The target is an invasion associated locus B family protein from Paracoccus aestuarii.

Target sequence: MNPDHRSQTMFCGNFTKRSKRLLFWISLLFFPVMAAAQSAQCDAETRRCTALVQMTTEDGSYFASLGLQLGQINNSEPVLFATLPLGIAVRPGVRVVIHPSTLEVILTVDTCFPDGCRATAQLTEEELGLLVEADQLSLQFIPFGTTDTLSADLLPSSLTEQLIAVGVSIP

Starting minibinder: MKKFELEEFVEKVIQSNDGNLEKMKEWVKEYGITAEQLKAVKKRLRERRGDDPFMFFVYGILDNIVAEKEAA

Predicted structure:
């Protein structure tokens, strides 16, 4: 018997390109049949808790993720991070745009492992507050050798509800 | 039941690029992995990936499963 397929990630239809194709906008509005609730995971040794939103392609392959990590007890040292596929442009960096404030958090690509690149930013208290209060977050990056900015949107609640579920105090 | 080999399982976790608790539980069942073996997996992952923030999510998943096994 095959076990239950547990790919309960938040689905994004497609990353947005700088194109005039109306179909991309329609695809970005595609709502999956189910939304899976996920709890943050806390490392017992450091007491740091991590919320994670994963993005997959239409065939179910992992593509990118956005996460928020901070101390369980006092929300200390908040780190916003992304995992990204190989082949992104490193020099422009990765950004998270916070709407409607239009604050841009620049995530520096720290390293690329064979399984993908890691980009991080330590948030200030003000930046964390704006992120938590935002209407929408947009993760953006550029495939190497192109001028196309890929963008994936997510609700800040998809991160903060995970953290609240494990007792993290969100400002 | 698949045979558990530490370095092969550690590599499987790294290559999956997937922070999914339910998938990890399925693998633990499929390979018959004990709580002590999961602790070894976490130790090895920390040695390979350290402070990779994605891996902290995975460390938490492993800790959660260990806690469940030890409570039973």
């Amino acid at each position: 018997m095959n076990p239950d397929h547990r790919s309960q990630t938040m689905f994004c239809g497609n990353f947005t390109k700088r194109s005039k194709r109306l179909l991309f906008w329609i695809s970005l509005l595609f709502f999956p049949v189910m939304a899976a609730a996920q709890s943050a995971q806390c490392d017992a040794e450091t007491r740091r808790c991590t919320a994670l939103v994963q993005m997959t392609t239409e065939d179910g392959s992992y593509f990118a993720s956005l996460g928020l990590q901070l101390g369980q007890i006092n929300n200390s040292e908040p780190v916003l991070f992304a995992t990204l596929p190989l082949g992104i442009a490193v020099r422009p960096g990765v950004r998270v745009v916070i709407h409607p404030s239009t604050l841009e958090v620049i995530l520096t690509v720290d390293t690329c492992f064979p399984d993908g690149c890691r980009a991080t930013a330590q948030l200030t208290e003000e930046e964390l507050g704006l992120l938590v209060e935002a209407d929408q977050l947009s993760l953006q990056f550029i495939p190497f050798g192109t001028t196309d900015t890929l963008s994936a949107d997510l609700l800040p609640s998809s991160l903060t509800e995970q953290l609240i579920a494990v007792g993290v105090s969100i400002p | 039941m698949k045979k558990f080999e530490l370095e092969e399982f550690v590599e499987k976790v790294i290559q999956s690029n997937d922070g999914n608790l339910e998938k990890m539980k399925e693998w633990v069942k499929e390979y018959g992995i004990t709580a002590e073996q999961l602790k070894a997996v976490k130790k090895r992952l920390r040695e390979r990936r350290g402070d990779d923030p994605f891996m902290f999510f995975v460390y938490g998943i492993l800790d959660n499963i260990v806690a469940e096994k030890e409570a039973a």

Every structure and outcome here is a computed prediction, and none has been measured.

## Step 1: R49K

What would you expect the binder mutation R49K, in helix 3, to do to binding, if anything?

Result: It is predicted to weaken binding greatly, so the starting design remains the reference, the best so far. Lysine still rests against target F113 but loses arginine's salt bridge to target D115. That loss may matter here, though it hardly explains so large a drop.

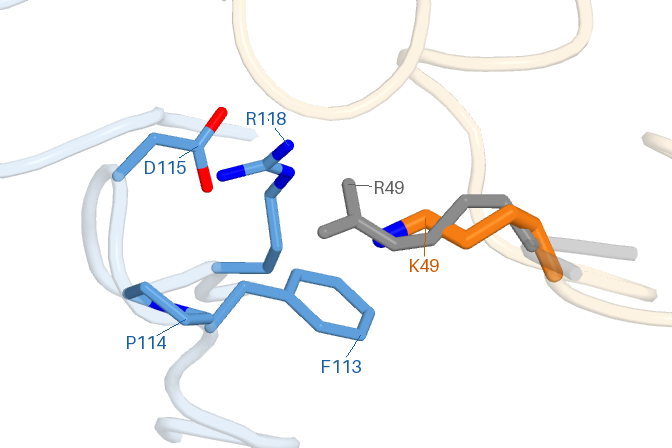
R49K, with the old side chain gray, the new one orange, and target F113, P114, D115 and R118 blue. The close-ups each come from a single predicted structure, whose polar contacts are dashed; the discussion ignores those that don't recur across predictions.

## Step 2: D63K

Would D63K, in helix 4, hurt how this binder sticks to the target?

Result: Yes, it is predicted to hurt badly. Despite lying near the like-charged target D43, binder D63 hydrogen-bonds to the backbone of target A44. Lysine finds no lasting contact, the binder shifts, and its R46 loses a salt bridge to target D43. The backbone bond may help hold the binder in place.

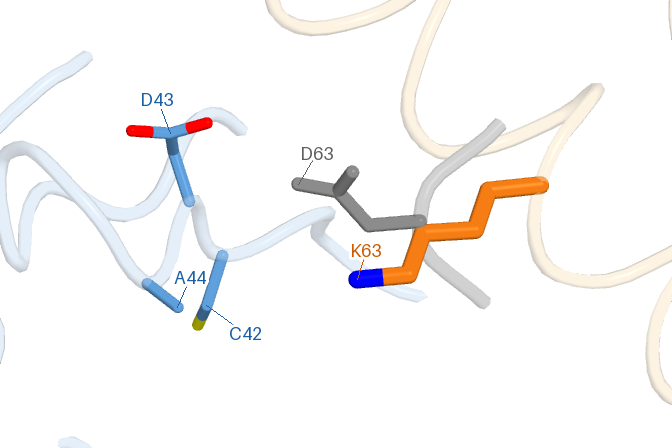
D63K beside target C42, D43 and A44.

## Step 3: F57A

True or false: the F57A variant binds less tightly than the reference.

Result: True, it is predicted to bind less tightly. From helix 4, the phenylalanine lies against target Q38, A40, Q41, T50 and L52. Alanine reaches only T50, which suggests it is too small to cover this patch.

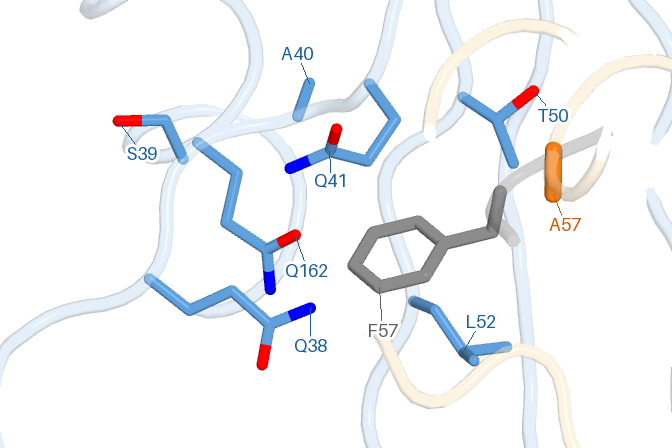
F57A with target Q38, A40, Q41, T50 and L52.

## Step 4: R46N

How does R46N, in helix 3, look for binding?

Result: Poor; predicted binding deteriorates sharply. Arginine forms salt bridges with target D43 and E45, whereas asparagine holds no stable contact and the binder moves. This acidic patch seems to need a long, positive side chain.

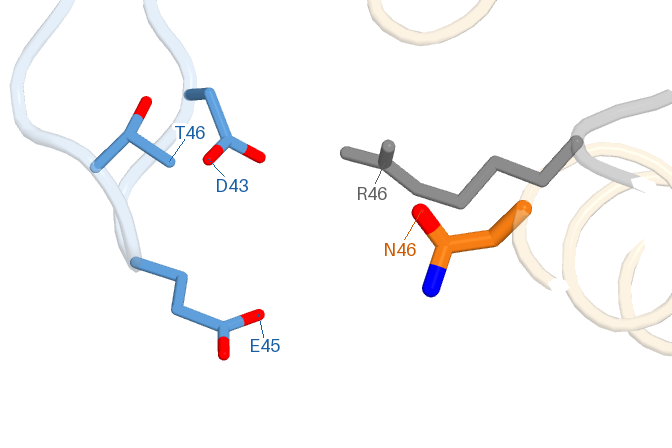
R46N near target D43, E45 and T46.

## Step 5: D18T, K42D, N64R

Are D18T, K42D and N64R together harmful or helpful to the complex?

Result: Very harmful, by prediction. In the reference, loop residue D18 grazes target Q54, N64 grazes target Q41, and K42 in helix 3 pairs with target D43. The variant cannot be placed reliably, so its contacts are unknown. K42D could repel target D43, but its effect is not isolated.

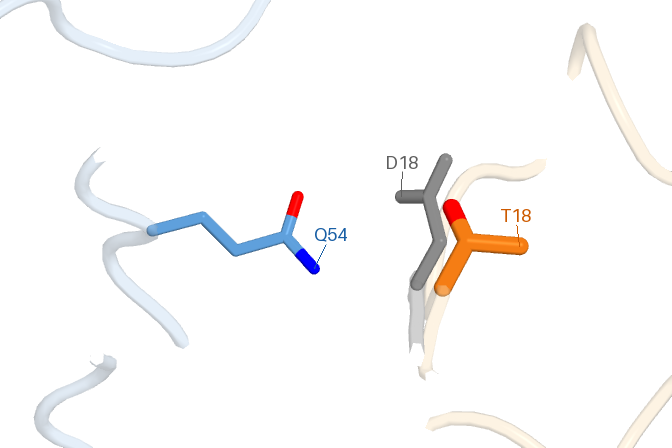
D18T near target Q54, with the variant laid onto the reference's pose.

## Step 6: G19L

What would you expect the loop mutation G19L to do to binding strength?

Result: It is predicted to strengthen binding, and this variant becomes the reference. Glycine only brushes target Q38, L52 and Q54, while leucine's backbone hydrogen-bonds to Q54. Binder I14 gains contacts with target F113 and R118, and binder N17 with target T83, although binder R49 and D52 lose their salt bridges. Being less flexible than glycine, leucine may settle the loop into a useful shape.

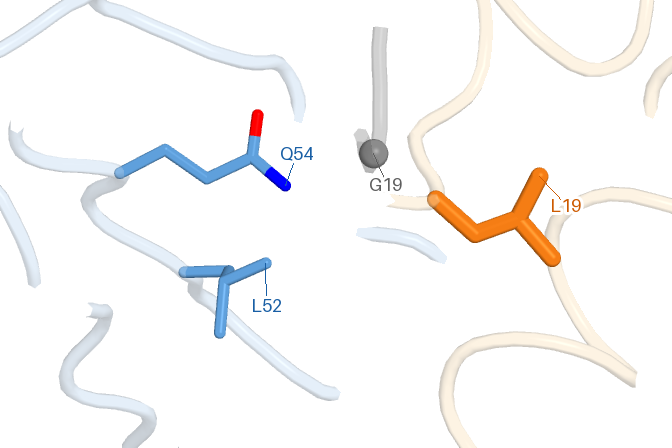
G19L beside target L52 and Q54.

## Step 7: S16A

Would S16A hurt the binder's hold on the target?

Result: No, it is predicted to have no real effect, and the reference stays. Either residue at this loop position only skims target D115 and R118, so the serine hydroxyl appears dispensable.

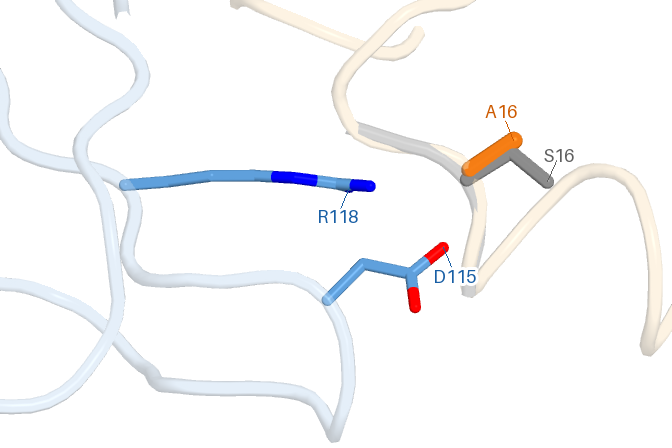
S16A near target D115 and R118.

## Step 8: K42R, G60E, D63E

True or false: the variant with K42R, G60E and D63E binds less tightly than the reference.

Result: True, predicted binding is far weaker, with no trustworthy placement on the target. In the reference, K42 pairs with target D43, D63 bonds to target A44, and G60 in helix 4 lightly meets target Q41, C42 and D43. Glutamate at binder position 60 might crowd that strand and repel D43, though the other mutations may share the blame.

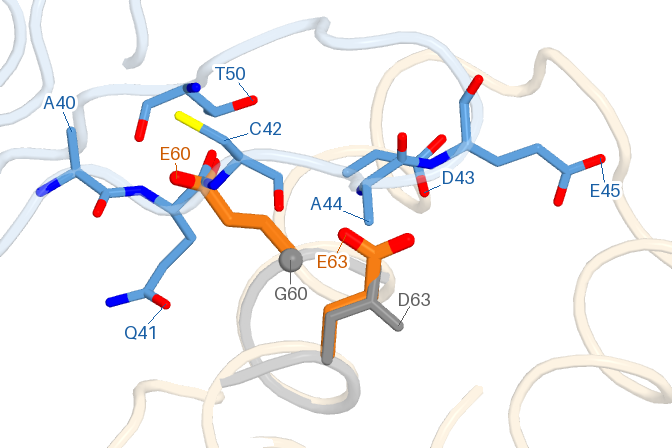
G60E and D63E near target Q41, C42, D43 and A44, with the variant laid onto the reference's pose.

## Step 9: N64L

How does N64L, in helix 4, look for binding?

Result: Poor; modelled binding falls steeply. In the current reference, N64 hydrogen-bonds to target Q41, which leucine's nonpolar side chain cannot do. Binder L19 and N20 also lose contacts with target Q54, so the damage may extend to the loop.

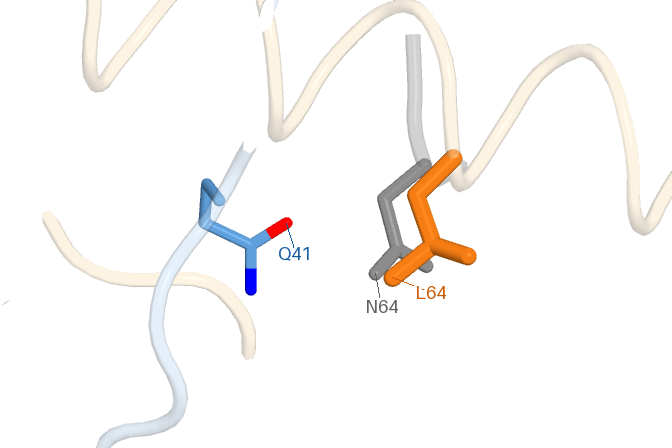
N64L beside target Q41.

## Step 10: Q15Y, S16A, R49M

Is combining Q15Y, S16A and R49M harmful or helpful?

Result: Helpful, by prediction, and all three enter the reference. In helix 1, glutamine's contact with target P114 gives way to tyrosine against target F113. Methionine makes no steady contact but removes a positive charge near target R118. S16A was neutral alone and still hardly meets the target, so the aromatic pairing, the reduced repulsion or both may be responsible.

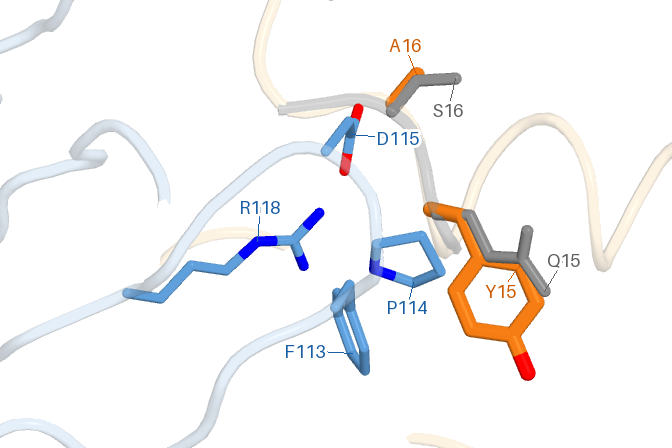
Q15Y and S16A with target F113, P114, D115 and R118.

## Step 11: I61L

What, if anything, would you expect I61L to do to binding?

Result: Probably nothing; predicted binding is about level, and the reference stays. Both side chains lean on target Q41 from helix 4, consistent with their similar size and nonpolar character.

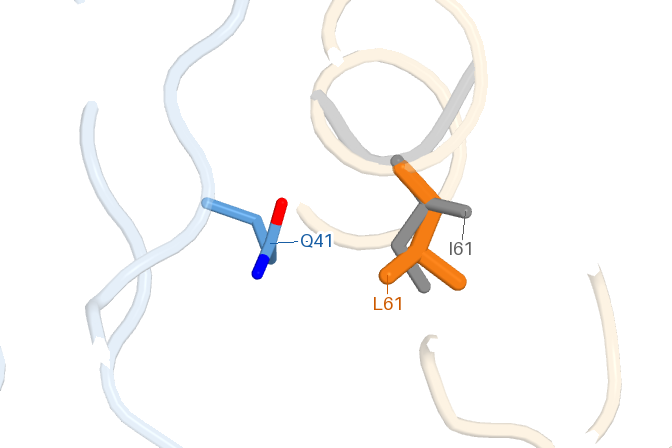
I61L beside target Q41.

## Step 12: A16Y, F57K, I61V

Would A16Y, F57K and I61V together hurt binding?

Result: Yes, they are predicted to hurt. All three positions keep their target neighbors, while the bonds from binder N17 and D18 rearrange. Lysine may suit target T50 and L52 less than an aromatic ring does, but the contacts do not settle the cause.

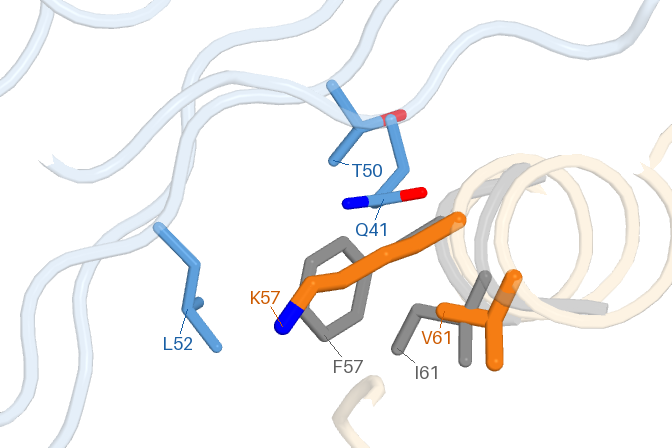
F57K and I61V with target Q41, T50 and L52.

## Step 13: I14F, D18W, G60N

True or false: the variant with I14F, D18W and G60N binds less tightly than the reference.

Result: True, it is modelled to bind far less tightly. Tryptophan spreads over target Y62, F63, A64, T83, L84 and D115, and asparagine bonds to the backbone of target Q41. Yet binder positions 14 and 18 lose their backbone bonds to target R118 and Q54, respectively, and binder N17 loses its bond to target C117. The added bulk may disturb the fit.

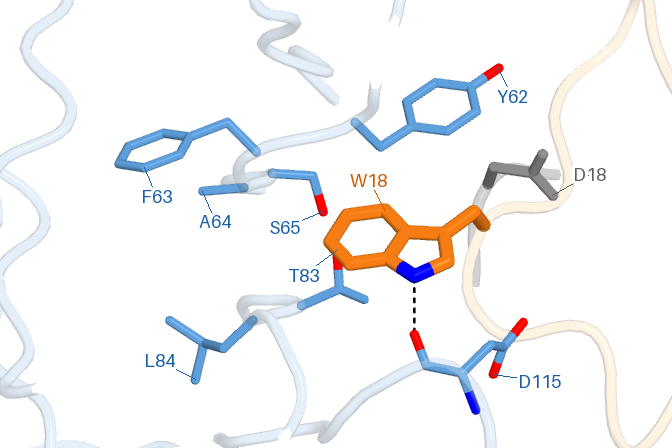
D18W among target Y62, F63, A64, T83, L84 and D115.

## Step 14: L19W, D52W, F56K

How do L19W, D52W and F56K look together?

Result: Poor; computed binding is much weaker. Binder W19 keeps the backbone bond to target Q54, and loop residue W52 gains contacts around target D110 and F113. In helix 4, however, lysine gives up phenylalanine's contact with target D43 and puts a positive charge beside target R48. That repulsion may contribute, as may binder N17's lost bond to target C117.

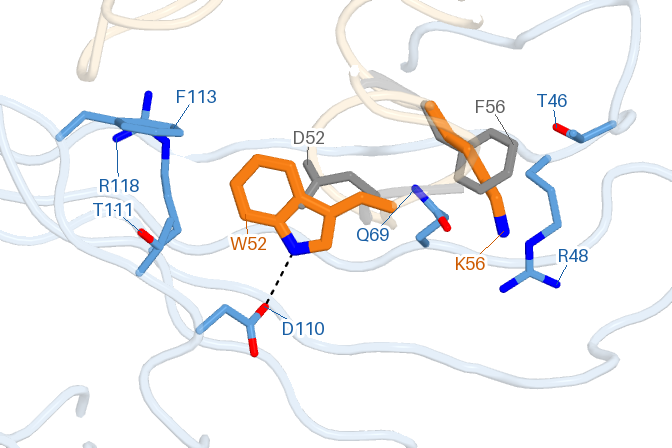
F56K and D52W with target T46, R48, Q69, D110, F113 and R118.

## Step 15: A16L, F56P, I61L

Are A16L, F56P and I61L together harmful or helpful?

Result: Harmful, the prediction says. Both leucines keep their predecessors' contacts, and I61L was neutral alone. Proline is therefore a plausible cause: it retains target R48 and Q69, loses target D43 and T46, and may distort helix 4. Binder I14 also lets go of target F113 and R118.

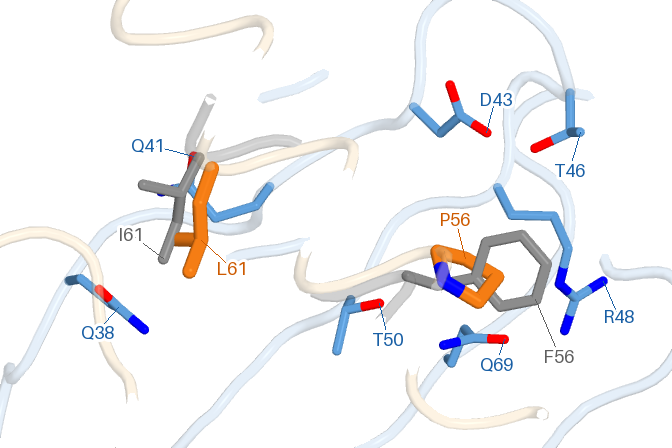
F56P and I61L with target Q41, D43, T46, R48 and Q69.

## What does this target want from a binder?

The best design comes from step 10. It carries Q15Y, S16A, G19L and R49M, and is predicted to bind far better than the start, with a confidently modelled interface.

Final sequence: MKKFELEEFVEKVIYANDLNLEKMKEWVKEYGITAEQLKAVKKRLRERMGDDPFMFFVYGILDNIVAEKEAA

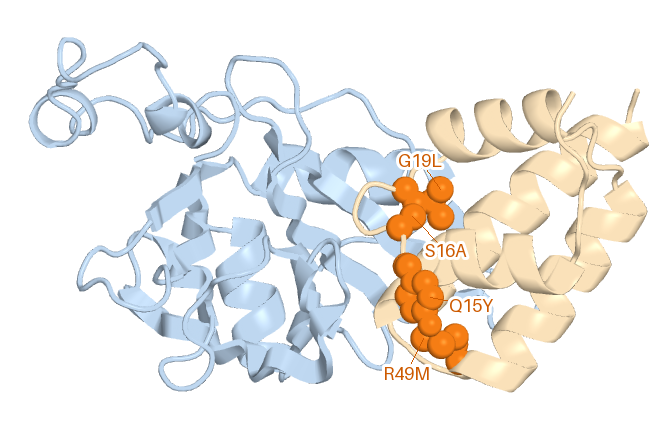
The final complex, with the target pale blue, the binder pale orange and side chains that differ from the start as orange spheres.

The predictions favor aromatic residues in binder helix 4: F56 against target T46, R48 and Q69, and F57 against target Q41, T50 and L52. Around them, they favor positive K42 and R46 facing the target's acidic D43 and E45 patch, with binder D63 and N64 hydrogen-bonding to target A44 and Q41.

They also favor binder I14 and Y15 against target F113, and a loop with leucine at 19, backbone bonds to target Q54 and N17 bonded to target C117. Binder positions 16 and 61 tolerate conservative mutations, and position 49 can be uncharged in the final design.

The predictions argue against shrinking binder F57 or removing the polar bonds of R46, D63 and N64. Combined mutations also suggest, less firmly, avoiding lysine or proline at binder position 56 and larger residues at 60. Extra contacts from bulky side chains do not guarantee better predicted binding.